Client: My starting design is a 66-residue minibinder against a Bacillales spermine/spermidine synthase.

Target: MNDYDVPVEVIERAETLCGEIQLQRRGKHFEVISNGTFLMATYNGESERLLVRSALNHAKSCESVLIGGLGVGFSLQEALKHERVRTVTVVEIEQKVIEWNRSVLAPVSGHALSHPKTRLIHDDLVKWLFQTDETFDLICLDIDNGPDWKVFDANGTLYDDTGLARLRSRLKPGGCLTFWSATPSPEFVVRLERFYGNVQTFEVPQQSGVPDYIFLIQNG

Starting design: GPLTRLDQLYVKALEWLARAMATLRARLADPSVSGREKFRDRFKLAMFALVYREFRRRLDESRAAN

Predicted starting complex, target first:
Amino acid sequence: MNDYDVPVEVIERAETLCGEIQLQRRGKHFEVISNGTFLMATYNGESERLLVRSALNHAKSCESVLIGGLGVGFSLQEALKHERVRTVTVVEIEQKVIEWNRSVLAPVSGHALSHPKTRLIHDDLVKWLFQTDETFDLICLDIDNGPDWKVFDANGTLYDDTGLARLRSRLKPGGCLTFWSATPSPEFVVRLERFYGNVQTFEVPQQSGVPDYIFLIQNG
Amino acid sequence: GPLTRLDQLYVKALEWLARAMATLRARLADPSVSGREKFRDRFKLAMFALVYREFRRRLDESRAAN
């Protein structure tokens, strides 16, 4: 049976430390698949942009930005648009995602990885966060499918008390912390409220009618 | 005992997940929804079903302990 969509073209399939990852094109859009699981695509960046924009709108200062997870570069692109942002640090674990964002995906983000304000760190976000002495005005996290989907147990550490304490220690006074989630995340919301004393929740409409969520915390 | 704030949030989240899964199932059955969109819908539906089961379990345990 014929599909009315534009055919898929596989661009690259590779083995990584986390298993198989595949980049494929459908018309003007790209899709990234990991171990048969859909990870990211270029169709709609609204959630990724709001993850950063909500933090920019609520923080007292926005000179230093940390983005956990590169994706297809929408969050990074959004941060770079703001003139007062001086440095955007992006942590990405997957070498192939980095390579694609420097090549096939580069136009999608407006070549955000080559921007002079961009600092890319190829590392495990959790490991890097527990080792760094740096602090940030904004910390924006788009990792996995959010706190309710713990596909990778190691990444779940950022959503528990130890991870939240570490994130708080890396957040400058007056700064903002944001999380993306595919679901409403009730246990996580209660944990954030208990730990930080506030949480704002933004529901992000999607074309499918099934929204995403952004949780925002203001540090002072 | 009375529902905690967390219990109330789980109830609302379960209602949300049920509606979201119903929406996705309807889209999978709709011939006007593209195969590309159905691929993404199937992934989300599978994820939401697992999250629903876990949230139901946590709520049931919390309410039984009260």
């Amino acid at each position: 049976m014929n599909d009315y969509d534009v055919p898929v073209e596989v661009i690259e399939r590779a083995e990584t430390l986390c298993g198989e990852i595949q980049l494929q094109r459908r018309g003007k859009h790209f899709e990234v698949i990991s171990n048969g699981t859909f990870l990211m695509a270029t169709y709609n960046g609204e959630s990724e942009r709001l993850l950063v924009r909500s933090a920019l709108n609520h923080a007292k200062s926005c000179e230093s930005v940390l983005i956990g997870g590169l994706g297809v570069g929408f969050s990074l692109q959004e941060a770079l648009k703001h003139e007062r942002v001086r440095t955007v640090t992006v942590v990405e674990i997957e070498q192939k995602v980095i390579e694609w964002n420097r090549s096939v995906l580069a136009p999608v983000s407006g070549h955000a990885l080559s921007h002079p304000k961009t600092r890319l760190i190829h590392d495990d976000l959790v490991k890097w966060l527990f080792q760094t002495d740096e602090t940030f005005d904004l910390i924006c996290l788009d990792i996995d499918n959010g706190p309710d989907w713990k596909v990778f147990d190691a990444n779940g550490t950022l959503y528990d008390d130890t991870g939240l304490a570490r994130l708080r220690s890396r957040l400058k006074p007056g700064g903002c912390l944001t999380f993306w989630s595919a679901t409403p995340s009730p246990e996580f919301v209660v944990r954030l409220e208990r730990f930080y004393g506030n949480v704002q929740t933004f529901e992000v409409p999607q074309q499918s009618g099934v929204p995403d969520y952004i949780f925002l915390i203001q540090n002072g | 005992g009375p529902l905690t704030r967390l219990d109330q949030l789980y109830v609302k989240a379960l209602e949300w997940l049920a509606r979201a899964m119903a929406t996705l199932r309807a889209r999978l059955a709709d011939p006007s929804v593209s195969g590309r969109e159905k691929f993404r819908d199937r992934f989300k539906l599978a994820m939401f079903a697992l999250v629903y089961r876990e949230f139901r379990r946590r709520l049931d345990e919390s309410r039984a302990a009260n």

How does it sit?

Consultant: All structures and outcomes here are computed predictions, not measurements. Binder helix 1 lies along target P186, E187 and the loop around V210. Helix 2 runs from the target strands carrying I33 and F38 across to D148 and W149.

Client: The first step is W16→V. In helix 1, W16 touches target T183, P184, V210 and P211 and hydrogen-bonds to Y213. What happens?

Consultant: The variant is expected to be a weaker binder. Valine only grazes P184 and Y213, probably being too short to fill the space, and cannot make the hydrogen bond.

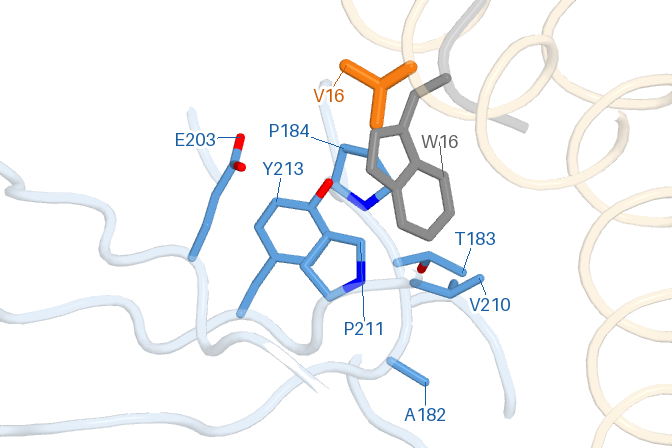
W16→V near target P184 and Y213, with the old side chain gray, the new one orange and target residues blue. Dashes in these pictures mark polar contacts in a single prediction; the text counts only contacts that most of the models share.

Client: And R36→W, in helix 2? The arginine rests against target R26 and Y43.

Consultant: This is expected to be a stronger binder and becomes the best design so far. Tryptophan meets target Y4, E31, I33, A41 and Y43. It may help by covering more surface and removing a positive charge beside R26.

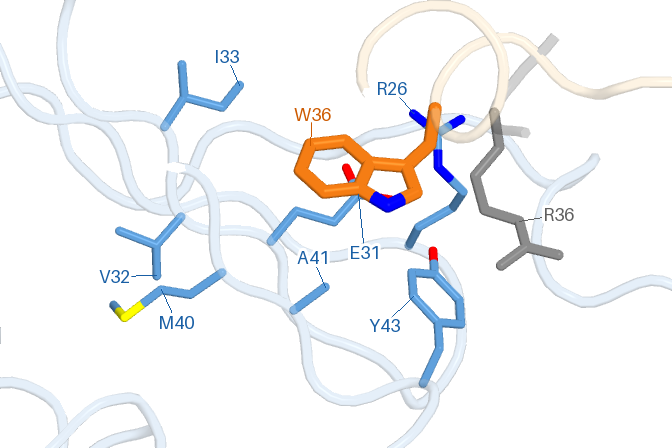
R36→W near target R26, E31, I33 and Y43.

Client: Next, L24→F comes with W36→R. L24, in helix 1, touches target V210, and W36 has the contacts just described.

Consultant: The result is expected to be a stronger binder, and both edits carry forward. F24 stays on V210, while R36 returns to target R26 and Y43, touches H29 and forms a salt bridge with D3. Only F24 now differs from the start, so it accounts for the gain over that design, perhaps by covering V210 better. Whether restoring arginine helps is unresolved.

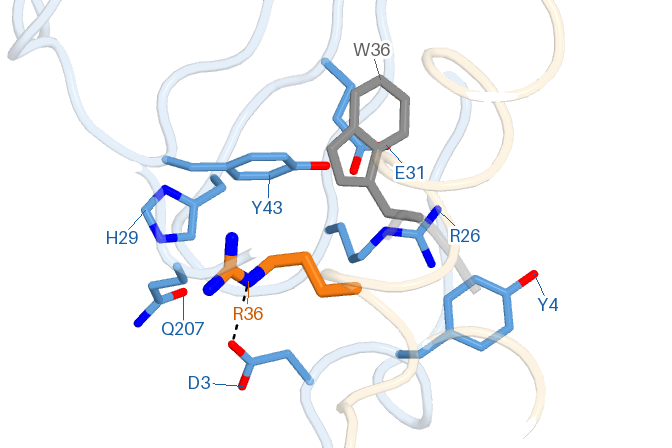
W36→R near target D3, R26, H29 and Y43.

Client: What about F24→Y, adding a hydroxyl to the ring on target V210?

Consultant: It is expected to bind about as well, so F24 stays. Tyrosine keeps that contact, suggesting the ring matters and the hydroxyl adds little.

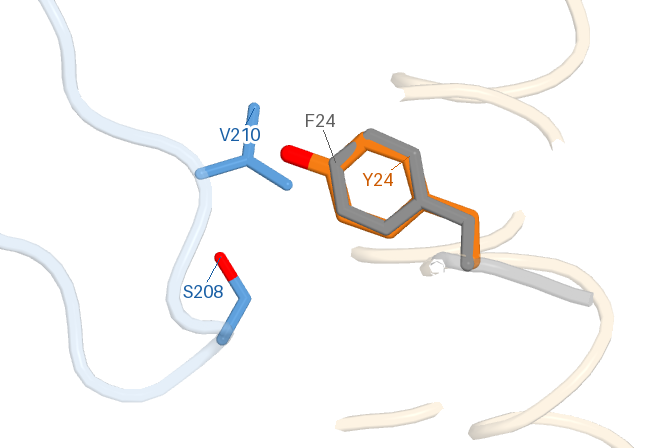
F24→Y beside target S208 and V210.

Client: R27, in helix 1, leans on target S208. What does R27→L do?

Consultant: It gives what is expected to be a much weaker binder. Leucine still reaches S208, so that contact doesn't explain the drop, though helix 2 loses some contact with target I33 and L39.

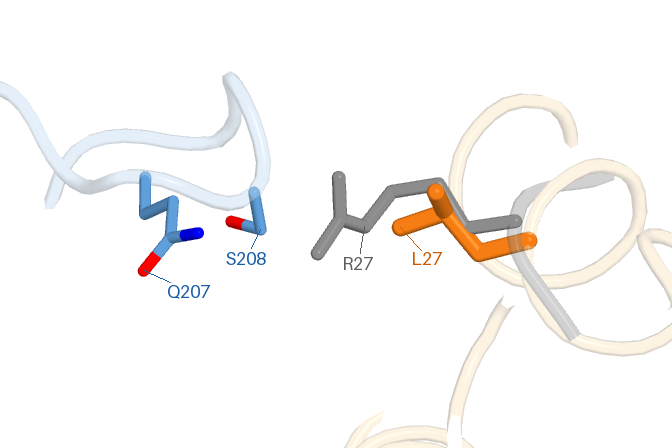
R27→L beside target Q207 and S208.

Client: And W16→F? The tryptophan sits against target T183, P184 and V210, hydrogen-bonded to Y213.

Consultant: That is expected to be a weaker binder. Phenylalanine touches P184, V210, P211 and Y213, but loses T183 and the hydrogen bond. Taken with valine, this suggests the site favors tryptophan's larger ring and its NH donor.

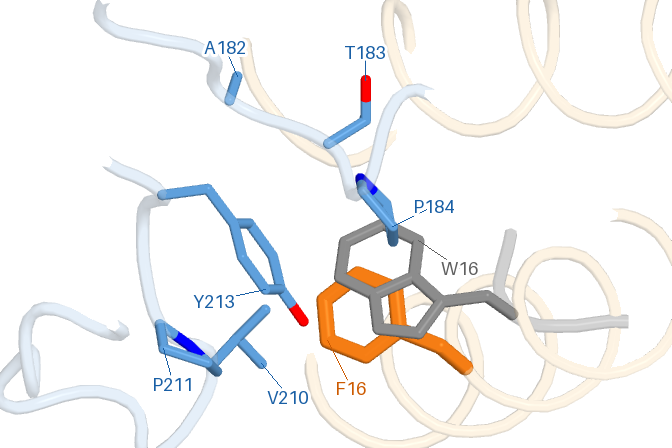
W16→F among target T183, P184, V210 and Y213.

Client: The next step pairs R27→P with R36→L. R27 touches target S208, while R36 meets R26, H29 and Y43 and pairs with D3.

Consultant: The pair is expected to make a much weaker binder. Neither new residue holds a lasting target contact. Proline may disturb helix 1, and leucine cannot form the salt bridge, but their effects can't be separated.

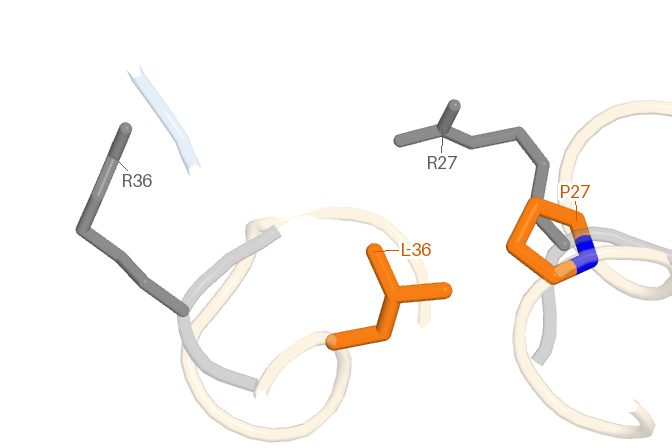
R27→P and R36→L, with the old binder laid onto the new pose and no target residue close enough to draw.

Client: How about R27→S with F55→Y? R27 rests on target S208, and F55, in helix 2, on D148.

Consultant: This variant is expected to be a far weaker binder. Tyrosine gains a hydrogen bond to D148, but serine has no stable contact. Given the leucine result, losing R27 is a plausible cause, although Y55 is untested alone.

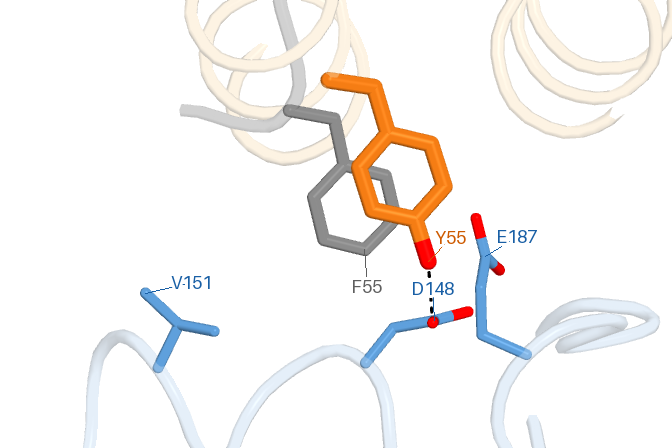
F55→Y near target D148, V151 and E187.

Client: F48, in helix 2, lies against target A182 and T183. What of F48→W?

Consultant: A much weaker binder is expected. The variant can't be placed reliably on the target, so its contacts are unknown. The larger ring may not fit against that loop.

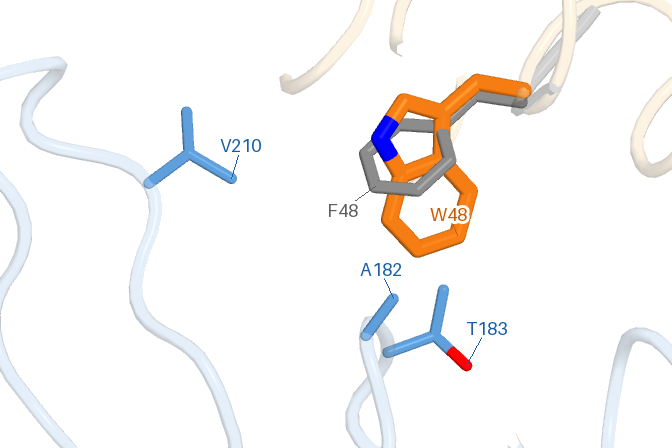
F48→W laid onto the earlier design's pose, near target A182, T183 and V210.

Client: And F43→H? This helix 2 ring covers target I33, T37, F38 and L39.

Consultant: It is expected to be a much weaker binder. Histidine keeps only T37. A smaller, more polar ring probably suits this largely hydrophobic strand surface poorly.

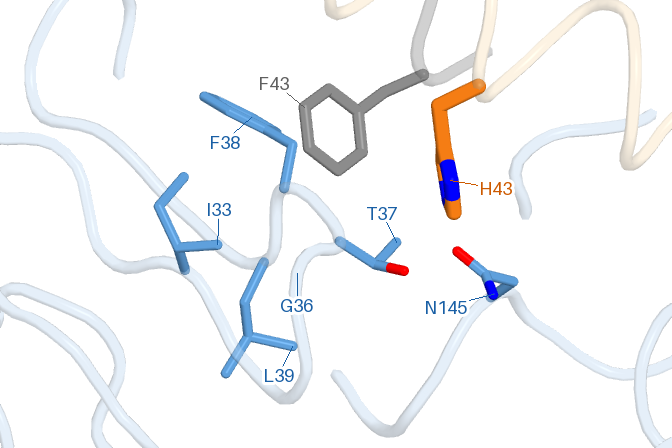
F43→H near target I33, T37, F38 and L39.

Client: What happens with R27→H, at the contact with target S208?

Consultant: This too is expected to be a far weaker binder, although histidine still touches S208. Every variant lacking R27 fares badly, so arginine's length or charge may matter in a way the contacts don't reveal.

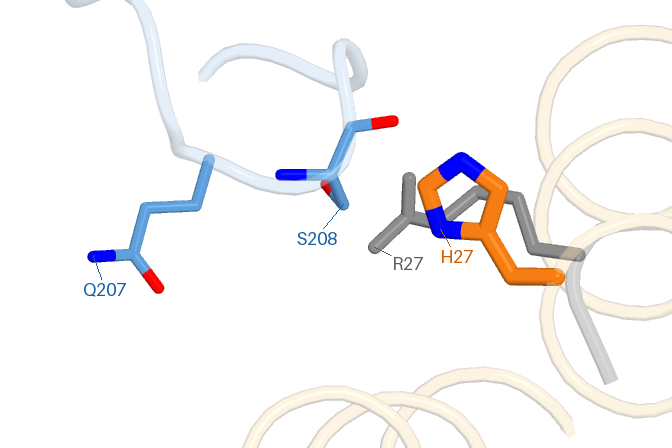
R27→H beside target Q207 and S208.

Client: Now F43→Q with M47→W. F43 covers the target's strand patch, and M47, a helical turn along, touches target N145, W149 and A182.

Consultant: The combination is expected to be a weaker binder. Glutamine hydrogen-bonds to the backbone of target G36 but keeps only T37 from the patch. Tryptophan retains methionine's partners and adds T183. Lost hydrophobic packing may outweigh those gains, though neither edit is isolated.

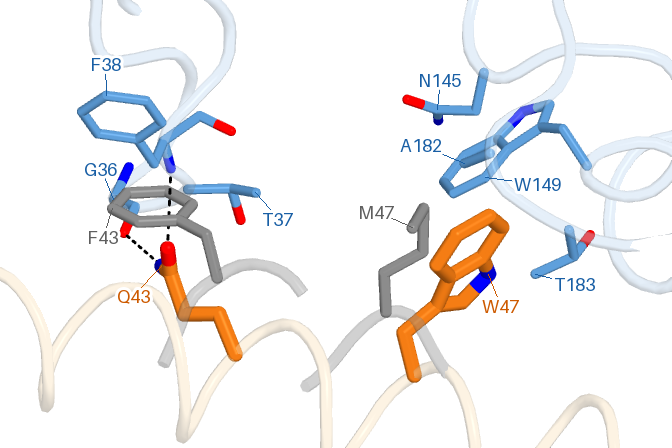
F43→Q and M47→W near target G36, T37, N145 and W149.

Client: K44, in helix 2, forms a salt bridge with target D212. What does K44→E give?

Consultant: The design is expected to be a much weaker binder. Glutamate finds no lasting partner. Reversing the charge removes the bridge and probably adds repulsion from D212.

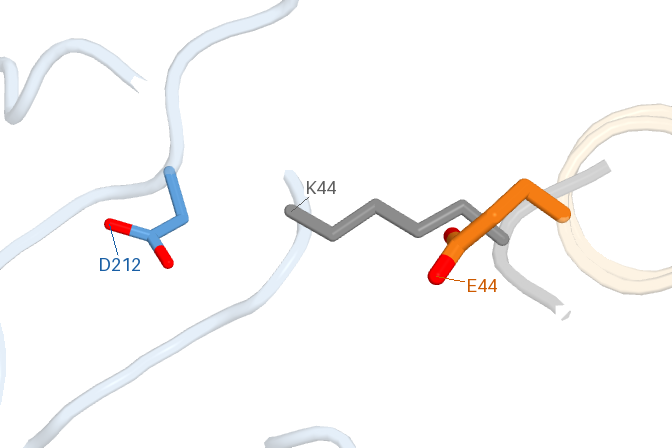
K44→E beside target D212.

Client: And M47→Q, replacing the methionine against target N145, W149 and A182?

Consultant: A weaker binder is expected. Glutamine hydrogen-bonds to N145 and keeps W149, but loses A182. The new bond probably doesn't repay the cost of taking an amide out of water.

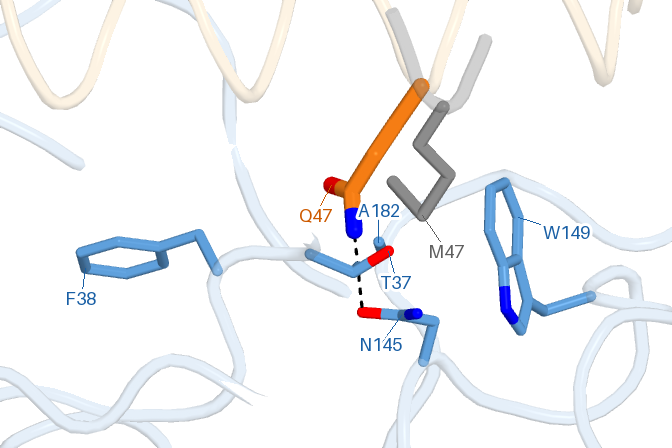
M47→Q near target N145, W149 and A182.

Client: A20, in helix 1, touches target V210. What about A20→W?

Consultant: That is expected to be a far weaker binder. Tryptophan reaches target G209, V210 and P211, but the binder shifts, pulling its T23 off V210 and its R27 off S208. There seems to be too little room for such bulk.

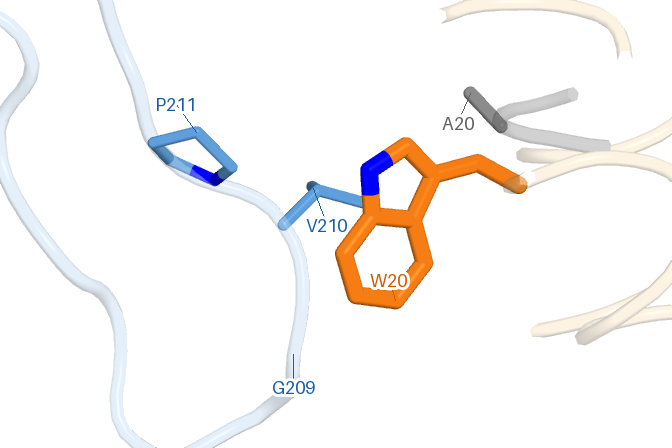
A20→W against target G209, V210 and P211.

Client: And V51→M? In helix 2, the valine touches target D148 and W149.

Consultant: This is expected to be a stronger binder, and the edit is kept. Methionine holds both contacts and adds target T183, while binder F24 picks up S208. The longer, flexible side chain probably fills space between the target's helix and loop.

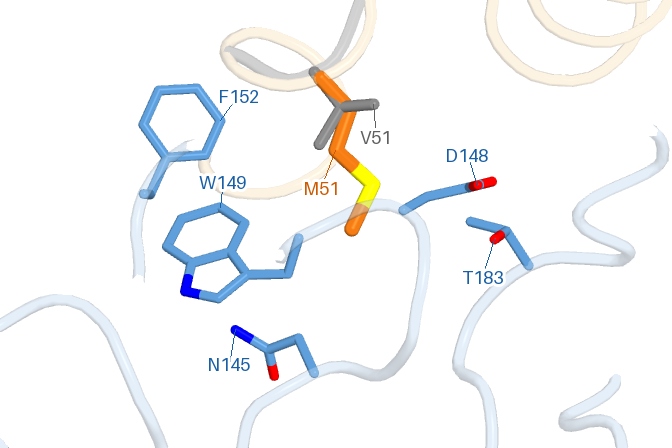
V51→M near target D148, W149 and T183.

Client: Which design is best overall?

Consultant: The one carrying L24→F and V51→M, with position 36 back at arginine. It is expected to be a much stronger binder than the start, and its interface is predicted with confidence.

Final design: GPLTRLDQLYVKALEWLARAMATFRARLADPSVSGREKFRDRFKLAMFALMYREFRRRLDESRAAN

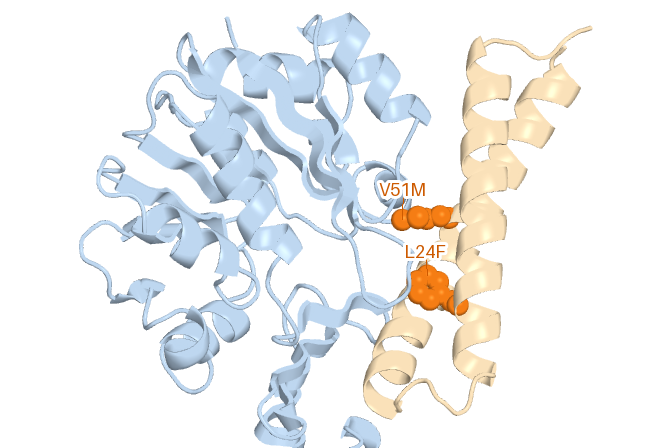
The final complex, with the target pale blue, the binder pale orange and the side chains from L24→F and V51→M as orange spheres.

Client: So what does this target want from a binder?

Consultant: On binder helix 1, the predictions favor tryptophan at 16, hydrogen-bonded to target Y213, a small residue at 20 and an aromatic ring at 24 against target V210, and arginine at 27.

On helix 2, they favor phenylalanine at 43 on the target's hydrophobic strands, a positive charge at 44 facing target D212, phenylalanine at 48, and methionines at 47 and 51 beside target W149. Position 36 appears to accept tryptophan or arginine.

They argue against shrinking 16, putting tryptophan at 20 or 48, replacing R27, reversing the charge at 44, or trading nonpolar packing at 43 or 47 for polar groups, even ones that gain a hydrogen bond.